# Reshaping a minibinder against a haem-binding domain

The target is a cytochrome c-552/DMSO reductase-like haem-binding domain-containing protein from a Gammaproteobacteria bacterium. All structures here are models, and all effects on binding are computed from them rather than measured.

Target sequence: MKAQYIKNVDLKQLRDLKSDFWKKIQPNILPMNPTPVAMQPTQAIRSEWESKPYGLVKEVSLSAAHNGRFVAFRLEWTDPNQDENRHDNSIFSDGAAVMLASVPGAPVTLMGAPGMPVNILYWRADEGEQGRNIVAEGIGTSRTVDQEMVVCTEQWANNTWQVIIARPLKIDTKEGIAQLSSGKEMAYGVVIWNGAGGERAGIKSYAAGGDQLVIGEAG

Starting binder, 92 residues: GYTAKEVKEAIKSMKPGDIFELIKMFREAKKNGDIEVQKLLIEGIKKIVEELKKAGELSEIEAAYFFINIVNFAVNSDIEDDDDFDEEDFYI

Modelled complex:
Amino acid sequence: MKAQYIKNVDLKQLRDLKSDFWKKIQPNILPMNPTPVAMQPTQAIRSEWESKPYGLVKEVSLSAAHNGRFVAFRLEWTDPNQDENRHDNSIFSDGAAVMLASVPGAPVTLMGAPGMPVNILYWRADEGEQGRNIVAEGIGTSRTVDQEMVVCTEQWANNTWQVIIARPLKIDTKEGIAQLSSGKEMAYGVVIWNGAGGERAGIKSYAAGGDQLVIGEAG
Amino acid sequence: GYTAKEVKEAIKSMKPGDIFELIKMFREAKKNGDIEVQKLLIEGIKKIVEELKKAGELSEIEAAYFFINIVNFAVNSDIEDDDDFDEEDFYI
């Protein structure tokens, strides 16, 4: 998948669902799978979910664009319910994340490994346009490294979520964040939580790209 | 604490979903300074990860990284019981 260079657009236009350049980008349609129940951390979770359907989102449309300073990922998937709230009455928010290998070989499907970070760009419907920038080096290691650099645009209409997750191409840190410069290639993945299905944490739909994410060269 | 005999018997009957029970047993053995039991539990974790691979749940390279991740979590995590465990702290 290529994050295509778009000339003469600013961040506001890049993260706008209505920007005309999005119509010219062919999306990648990724089939999604439920995460294995055997890998869930507690017996309570494994017992609850071994007989319930989950991973309810079966595919996601993914496209990417950049303007030489910011990159935006556009995700679209079918969701018959708009779940924006997380309440004590067992209502869970819809959510999505883009996972990027911060170093060559980092296993995105396992959220990294020691010394092999994965950078996770996280959107939750109950948090609106404020995304989370997360780094993980395996299970139990995830940490939010900032809440300012990842911004989101979201719209639910016609049984479809449309979500843009955007960040600077370069973020000045050494904390396992993926550095996105023109011509770079990296492994990537997508995760989606269906709130109406009670999905949260490790109970989700996931896809790993069969290819690399390429940051397109500026022309 | 668990004896070496009890651990060996437990591992014989464990299924892939029990890998996190081995983590709990490992932490108890670590807290008690029982190196022999710790080693047996690492061997049990390795056996279960291999079964996940054979079942098609993990590729060869995923199995290697998952084993490393489980051992690192068992050694370095401060989570002591299920009540202290937040699912979002374990996975996003």

The binder rests mostly on target loops. Its fourth helix lays Y65, F66, I68, I70 and F73 across a largely nonpolar surface that includes target L110, A113, P114 and I139. Binder E62 hydrogen-bonds to target T109, and binder N69 to the backbone of target G112. From helix 2, F20 covers target M39, Q40 and P41. In the binder's tail, E87 forms a salt bridge with target R200, while F90 and Y91 gather around target P41 and I139.

## I68->R + N69->Y

Problem: What happens when two neighbors in helix 4 become larger?

Solution: The pair is predicted to be very harmful. Binder I68 originally meets target P114, and binder N69 bonds to the target backbone at G112. The mutant has no reliable placement, so crowding at this loop is only an inference.

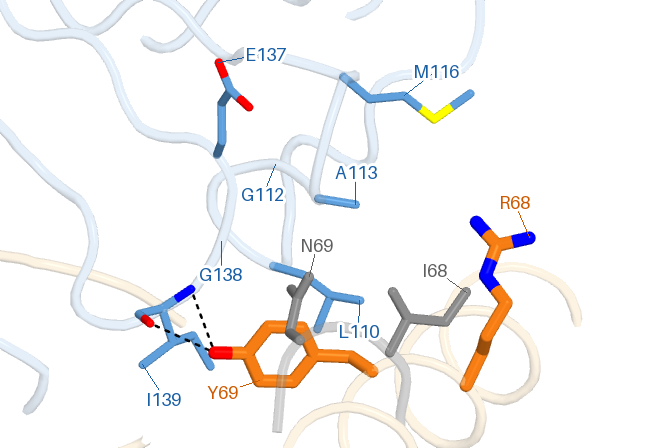
I68->R + N69->Y, with old side chains gray, new ones orange, and target residues including G112 and A113 blue. Each close-up shows one of several predicted models, with close polar atoms joined by dashes; a bond that most other predictions lack is treated as absent in the text.

## E57->F + S59->T

Problem: How does the starting design respond to an aromatic ring and a threonine in the loop before helix 4?

Solution: This mutant is predicted to be helpful and becomes the running best. Binder E57 only grazes target P36, whereas F57 lies against target P36 and A38, nonpolar residues that suit a ring better than a charge. Position 59 makes no lasting contact either way, so F57 is the likelier contributor, though it is not tested alone.

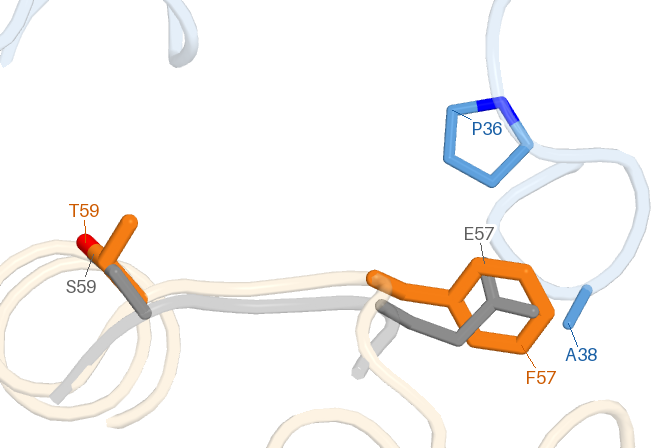
E57->F + S59->T, shown with target P36 and A38.

## F20->L + F66->Y

Problem: What follows from replacing a phenylalanine in each of helices 2 and 4?

Solution: A harmful effect is predicted. Binder L20 keeps target P41, adding a backbone hydrogen bond there and contact with target T42, but gives up target Q40 and I139. Binder Y66 retains target M39 and L110 and reaches I139. Losing the broad ring at position 20 may be the cost.

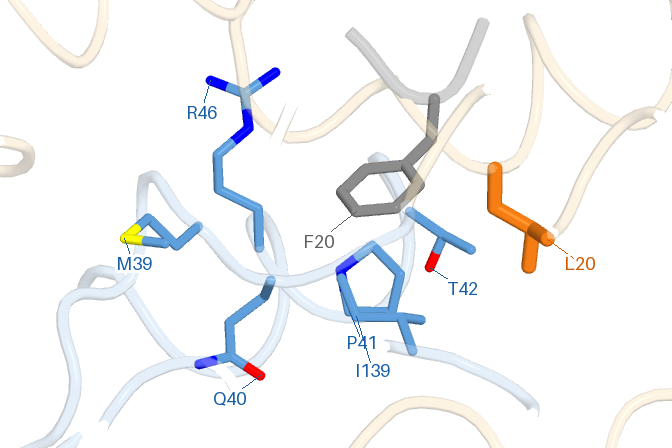
F20->L near target Q40, P41, T42 and I139.

## L52->W + N69->Y

Problem: How do large aromatics fare in helices 3 and 4?

Solution: They are predicted to be severely harmful. In the running best, L52 touches target M39 and N69 bonds to target G112, but the mutant cannot be placed with confidence. Both mutants containing Y69 share this fate, suggesting that the site needs asparagine's small amide.

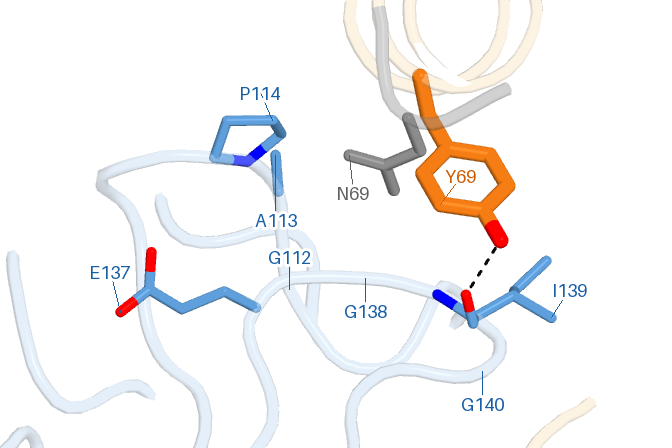
N69->Y beside target G112, A113 and P114.

## K5->E + L58->F + E87->F + E88->D

Problem: What comes of a charge reversal in helix 1, two loop phenylalanines and a shorter acid in the tail?

Solution: The combination is predicted to be harmful. Binder F87 lies against target R86, R124 and R200, but cannot form the former salt bridge. Binder F58 loses leucine's contact with target M39. Either loss could matter, while positions 5 and 88 have little or no contact before or after.

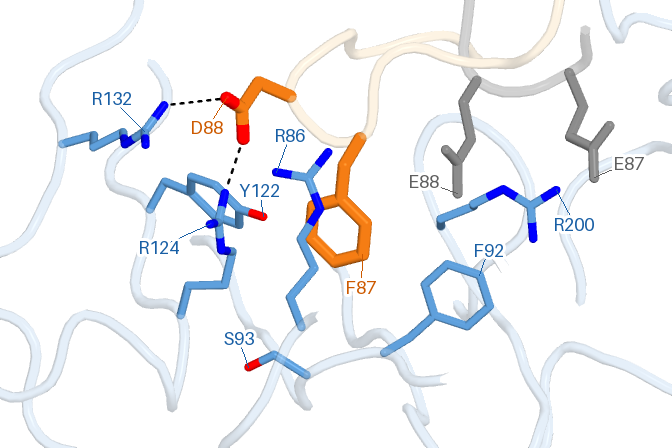
E87->F + E88->D near target R86, R124 and R200, with the old binder overlaid on the new pose.

## F57->L + N72->M

Problem: What is the effect of leucine at loop position 57 with methionine in helix 4?

Solution: These replacements are predicted to be harmful. Binder L57 keeps target P36 but no longer reaches A38, while binder M72 meets target P114 just as asparagine does. The smaller nonpolar surface at position 57 is a plausible cause.

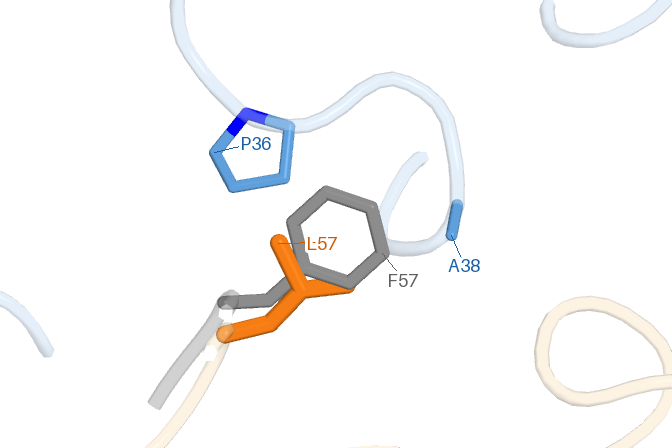
F57->L beside target P36 and A38.

## E88->L + F90->M

Problem: How does the tail respond to leucine and methionine?

Solution: The change is predicted to be harmless, with no real gain, so the running best stands. Binder L88 reaches target Y122, I134 and W193, where glutamate had only glancing contacts elsewhere. Binder M90 keeps target P41 and adds A201 and G202, but the backbone bond to target G140 goes, and binder Y91 loses some contacts. Gains and losses appear to cancel.

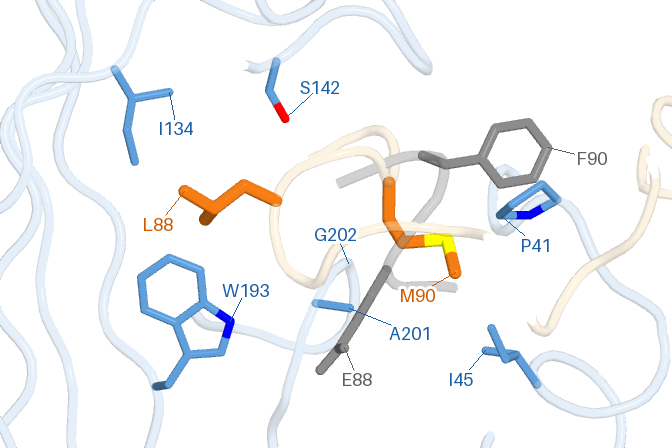
E88->L + F90->M among target P41, I134, W193 and A201.

## Y65->Q + D89->Y + Y91->N + I92->Y

Problem: Suppose tyrosines in helix 4 and the tail become amides, and two new ones enter the tail. What results?

Solution: The mutant is predicted to be very harmful, and it sits differently. Binder Q65 loses target P107 and A113, N91 loses all of tyrosine's contacts, and Y89 finds no stable partner. Binder Y92 leaves the hydrophobic target residues I120, I134 and W193 for S142. The lost nonpolar contact probably matters, but no single replacement can be blamed.

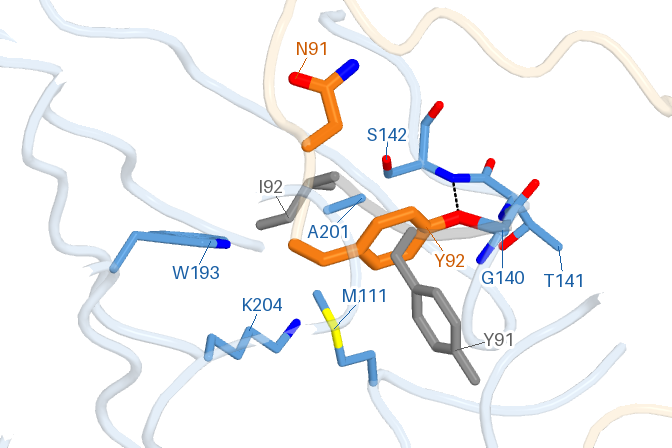
Y91->N + I92->Y near target S142, W193 and A201.

## Y65->P + F85->V + E87->N + Y91->R

Problem: What does a proline in helix 4 do alongside three tail replacements?

Solution: A strongly harmful effect is predicted. The binder shifts, leaving P65, V85 and N87 without lasting contacts and R91 only brushing the target. The salt bridge to target R200 disappears with both tyrosines' packing, and proline may also distort the helix.

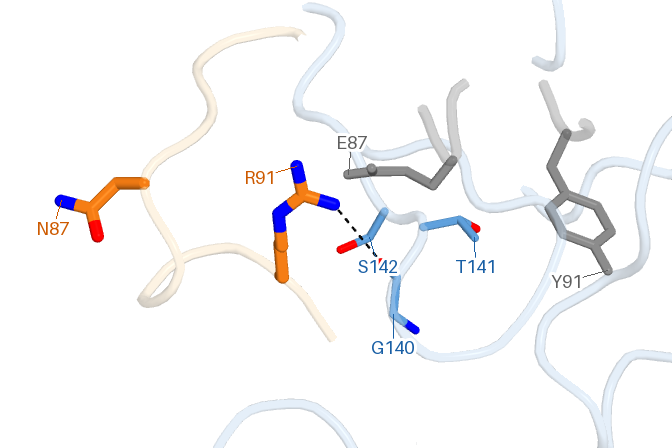
E87->N + Y91->R near target G140, T141 and S142, with the old binder superimposed on the new pose.

## F20->V + F90->Q

Problem: What if phenylalanines in helix 2 and the tail become valine and glutamine?

Solution: This is predicted to be highly harmful. Both rings normally flank target P41. In the mutant's altered pose, V20 merely skims target T141 and Q90 holds nothing steadily. Aromatic faces stack well on proline, so removing both may release this part of the interface.

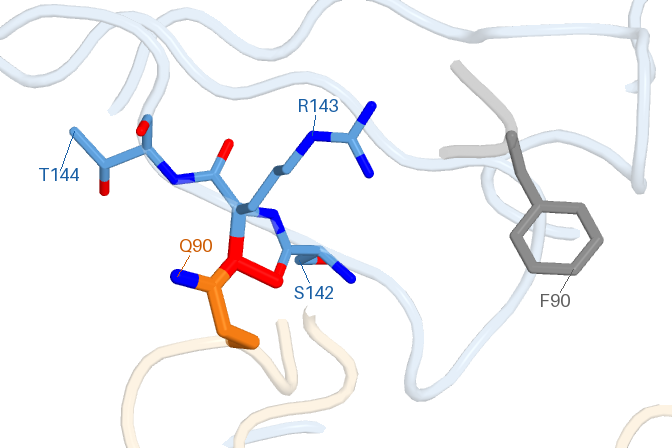
F90->Q near target S142, R143 and T144, with the old binder overlaid on the new pose.

## R27->N + E28->S + E51->M + F66->Y

Problem: How does removing three charges from helices 2 and 3 combine with a tyrosine in helix 4?

Solution: The set is predicted to be helpful, and all four replacements join the running best. Positions 27, 28 and 51 stay off the interface, and binder Y66 meets target M39 and L110 as phenylalanine does. Elsewhere, binder E21 gains a salt bridge to target R46, and binder D82 meets target T42 and bonds to the backbone of Q43. The benefit may be indirect, since the replaced residues' own contacts do not explain it.

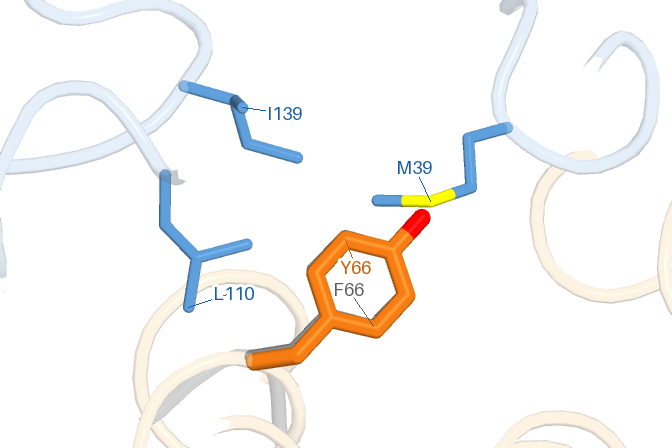
F66->Y beside target M39, L110 and I139.

## F73->W + E87->W

Problem: What do tryptophans in helix 4 and the tail bring?

Solution: They are predicted to be harmful. Binder W73 simply keeps target G140. Binder W87 spreads over more surface and hydrogen-bonds to target Q40, but forfeits the salt bridge to target R200. The polar bonds recently gained by binder E21 and D82 also vanish, and the extra packing apparently cannot compensate.

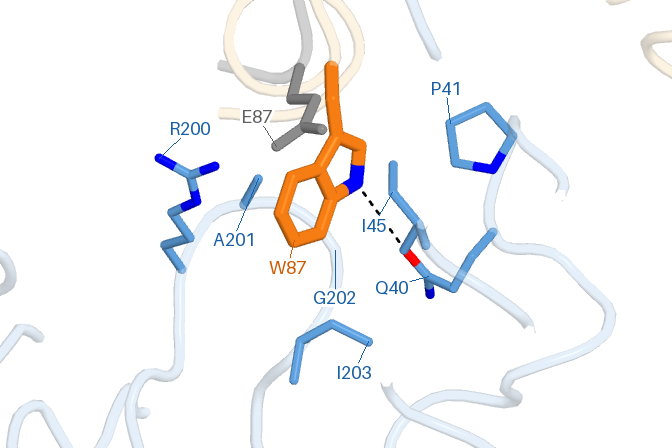
E87->W among target Q40, P41, I45 and R200.

## L58->V + E87->P + E88->Q + Y91->Q

Problem: How does a smaller residue at loop position 58 fare with a proline and two glutamines in the tail?

Solution: Together they are predicted to be very harmful. Binder V58 loses target M39, and Q91 keeps only target G202. Binder P87 moves to target P41 and T42, while Q88 reaches target R200 without a charge to pair with it. Lost charge pairing and thinner packing may both contribute.

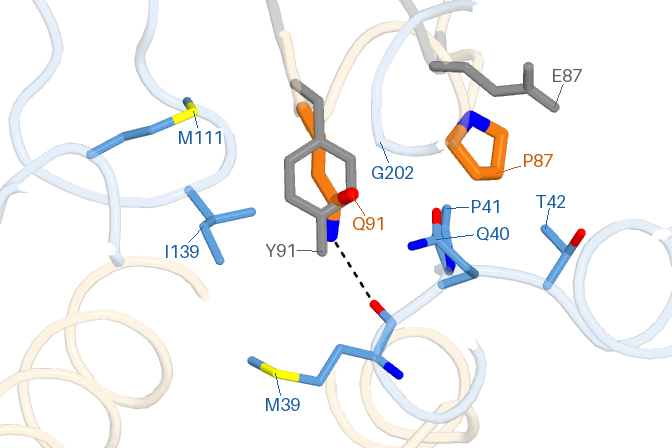
E87->P + Y91->Q near target M39, P41, T42 and G202.

## A64->P + Y91->S

Problem: What happens with a proline in helix 4 and a serine in the tail?

Solution: The pair is predicted to be helpful and is carried forward. Position 64 has no lasting target contact in either form. Binder S91 gives up target P41 and G202 but keeps M111 and A201, and its hydrogen bond goes to the target backbone at A201 instead of M39. A small hydroxyl side chain may let the tail settle differently, though proline's share cannot be separated.

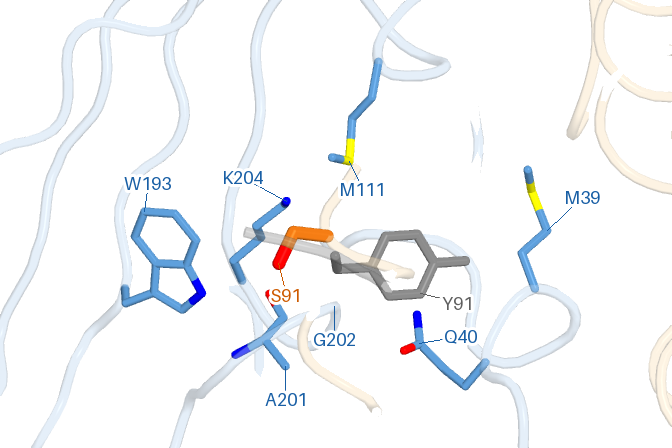
Y91->S among target M39, M111 and A201.

## F20->M + E87->K

Problem: What follows from methionine in helix 2 and a charge reversal in the tail?

Solution: The result is predicted to be severely harmful. The binder repositions, with M20 meeting target P114 and T141 instead of M39, Q40 and P41. Binder K87 loses the salt bridge and only grazes target S142, consistent with repulsion from target R200.

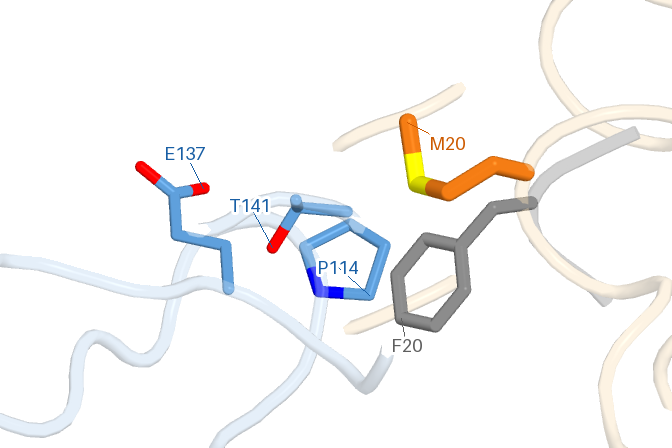
F20->M near target P114, E137 and T141, with the old binder superimposed on the new pose.

## F57->L + F73->L + F90->E + S91->G

Problem: What if phenylalanines in the loop, helix 4 and the tail are replaced, and serine becomes glycine?

Solution: This mutant is predicted to be very harmful. Binder L57 keeps target P36, but L73 loses target G140 and scarcely reaches I139. Binder E90 leaves target P41 and I139 for M111, and G91 trades serine's contacts for a backbone bond to target K204. Poorer coverage of the nonpolar surface is a likely reason.

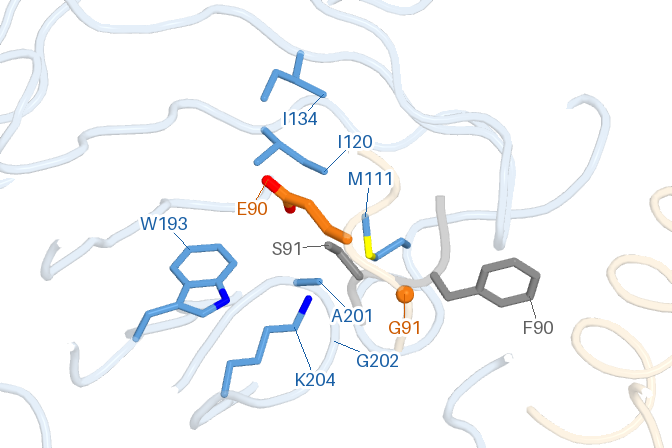
F90->E + S91->G near target M111, A201 and K204, with the old binder overlaid on the new pose.

## The final design and what the target wants

The best design overall carries R27->N + E28->S + E51->M + E57->F + S59->T + A64->P + F66->Y + Y91->S. It is predicted to be far better than the start, with a confidently modelled interface.

Final sequence: GYTAKEVKEAIKSMKPGDIFELIKMFNSAKKNGDIEVQKLLIEGIKKIVEMLKKAGFLTEIEAPYYFINIVNFAVNSDIEDDDDFDEEDFSI

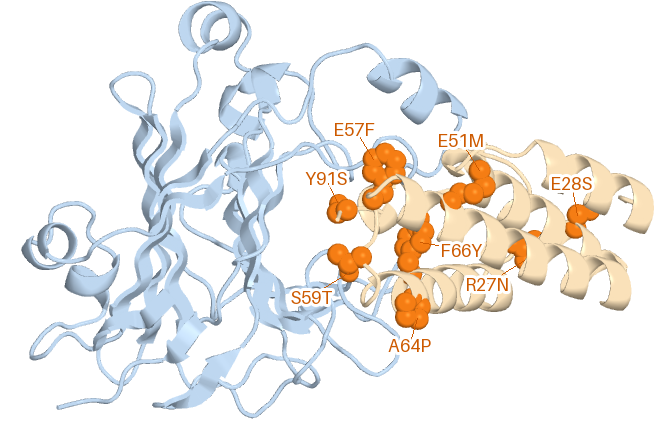
The final complex, with the target pale blue, the binder pale orange and side chains that differ from the start as orange spheres.

Because every mutant combines replacements, preferences at single positions are inferences. The predictions favor aromatic binder residues over the target's nonpolar loops: F20 at target P41, F57 at target P36, Y65 at target P107 and A113, and F73 at target I139 and G140. Binder position 66 accepts phenylalanine or tyrosine, and position 90 appears to need a nonpolar side chain, either phenylalanine or methionine.

Among polar contacts, they favor binder E87 paired with target R200, a compact N69 bonded to target G112, and serine or tyrosine at binder position 91 bonded to the target backbone. They disfavor bulk at position 69, smaller side chains at 20, polar ones at 90, and losing the acid at 87, even for a residue that touches more of the target.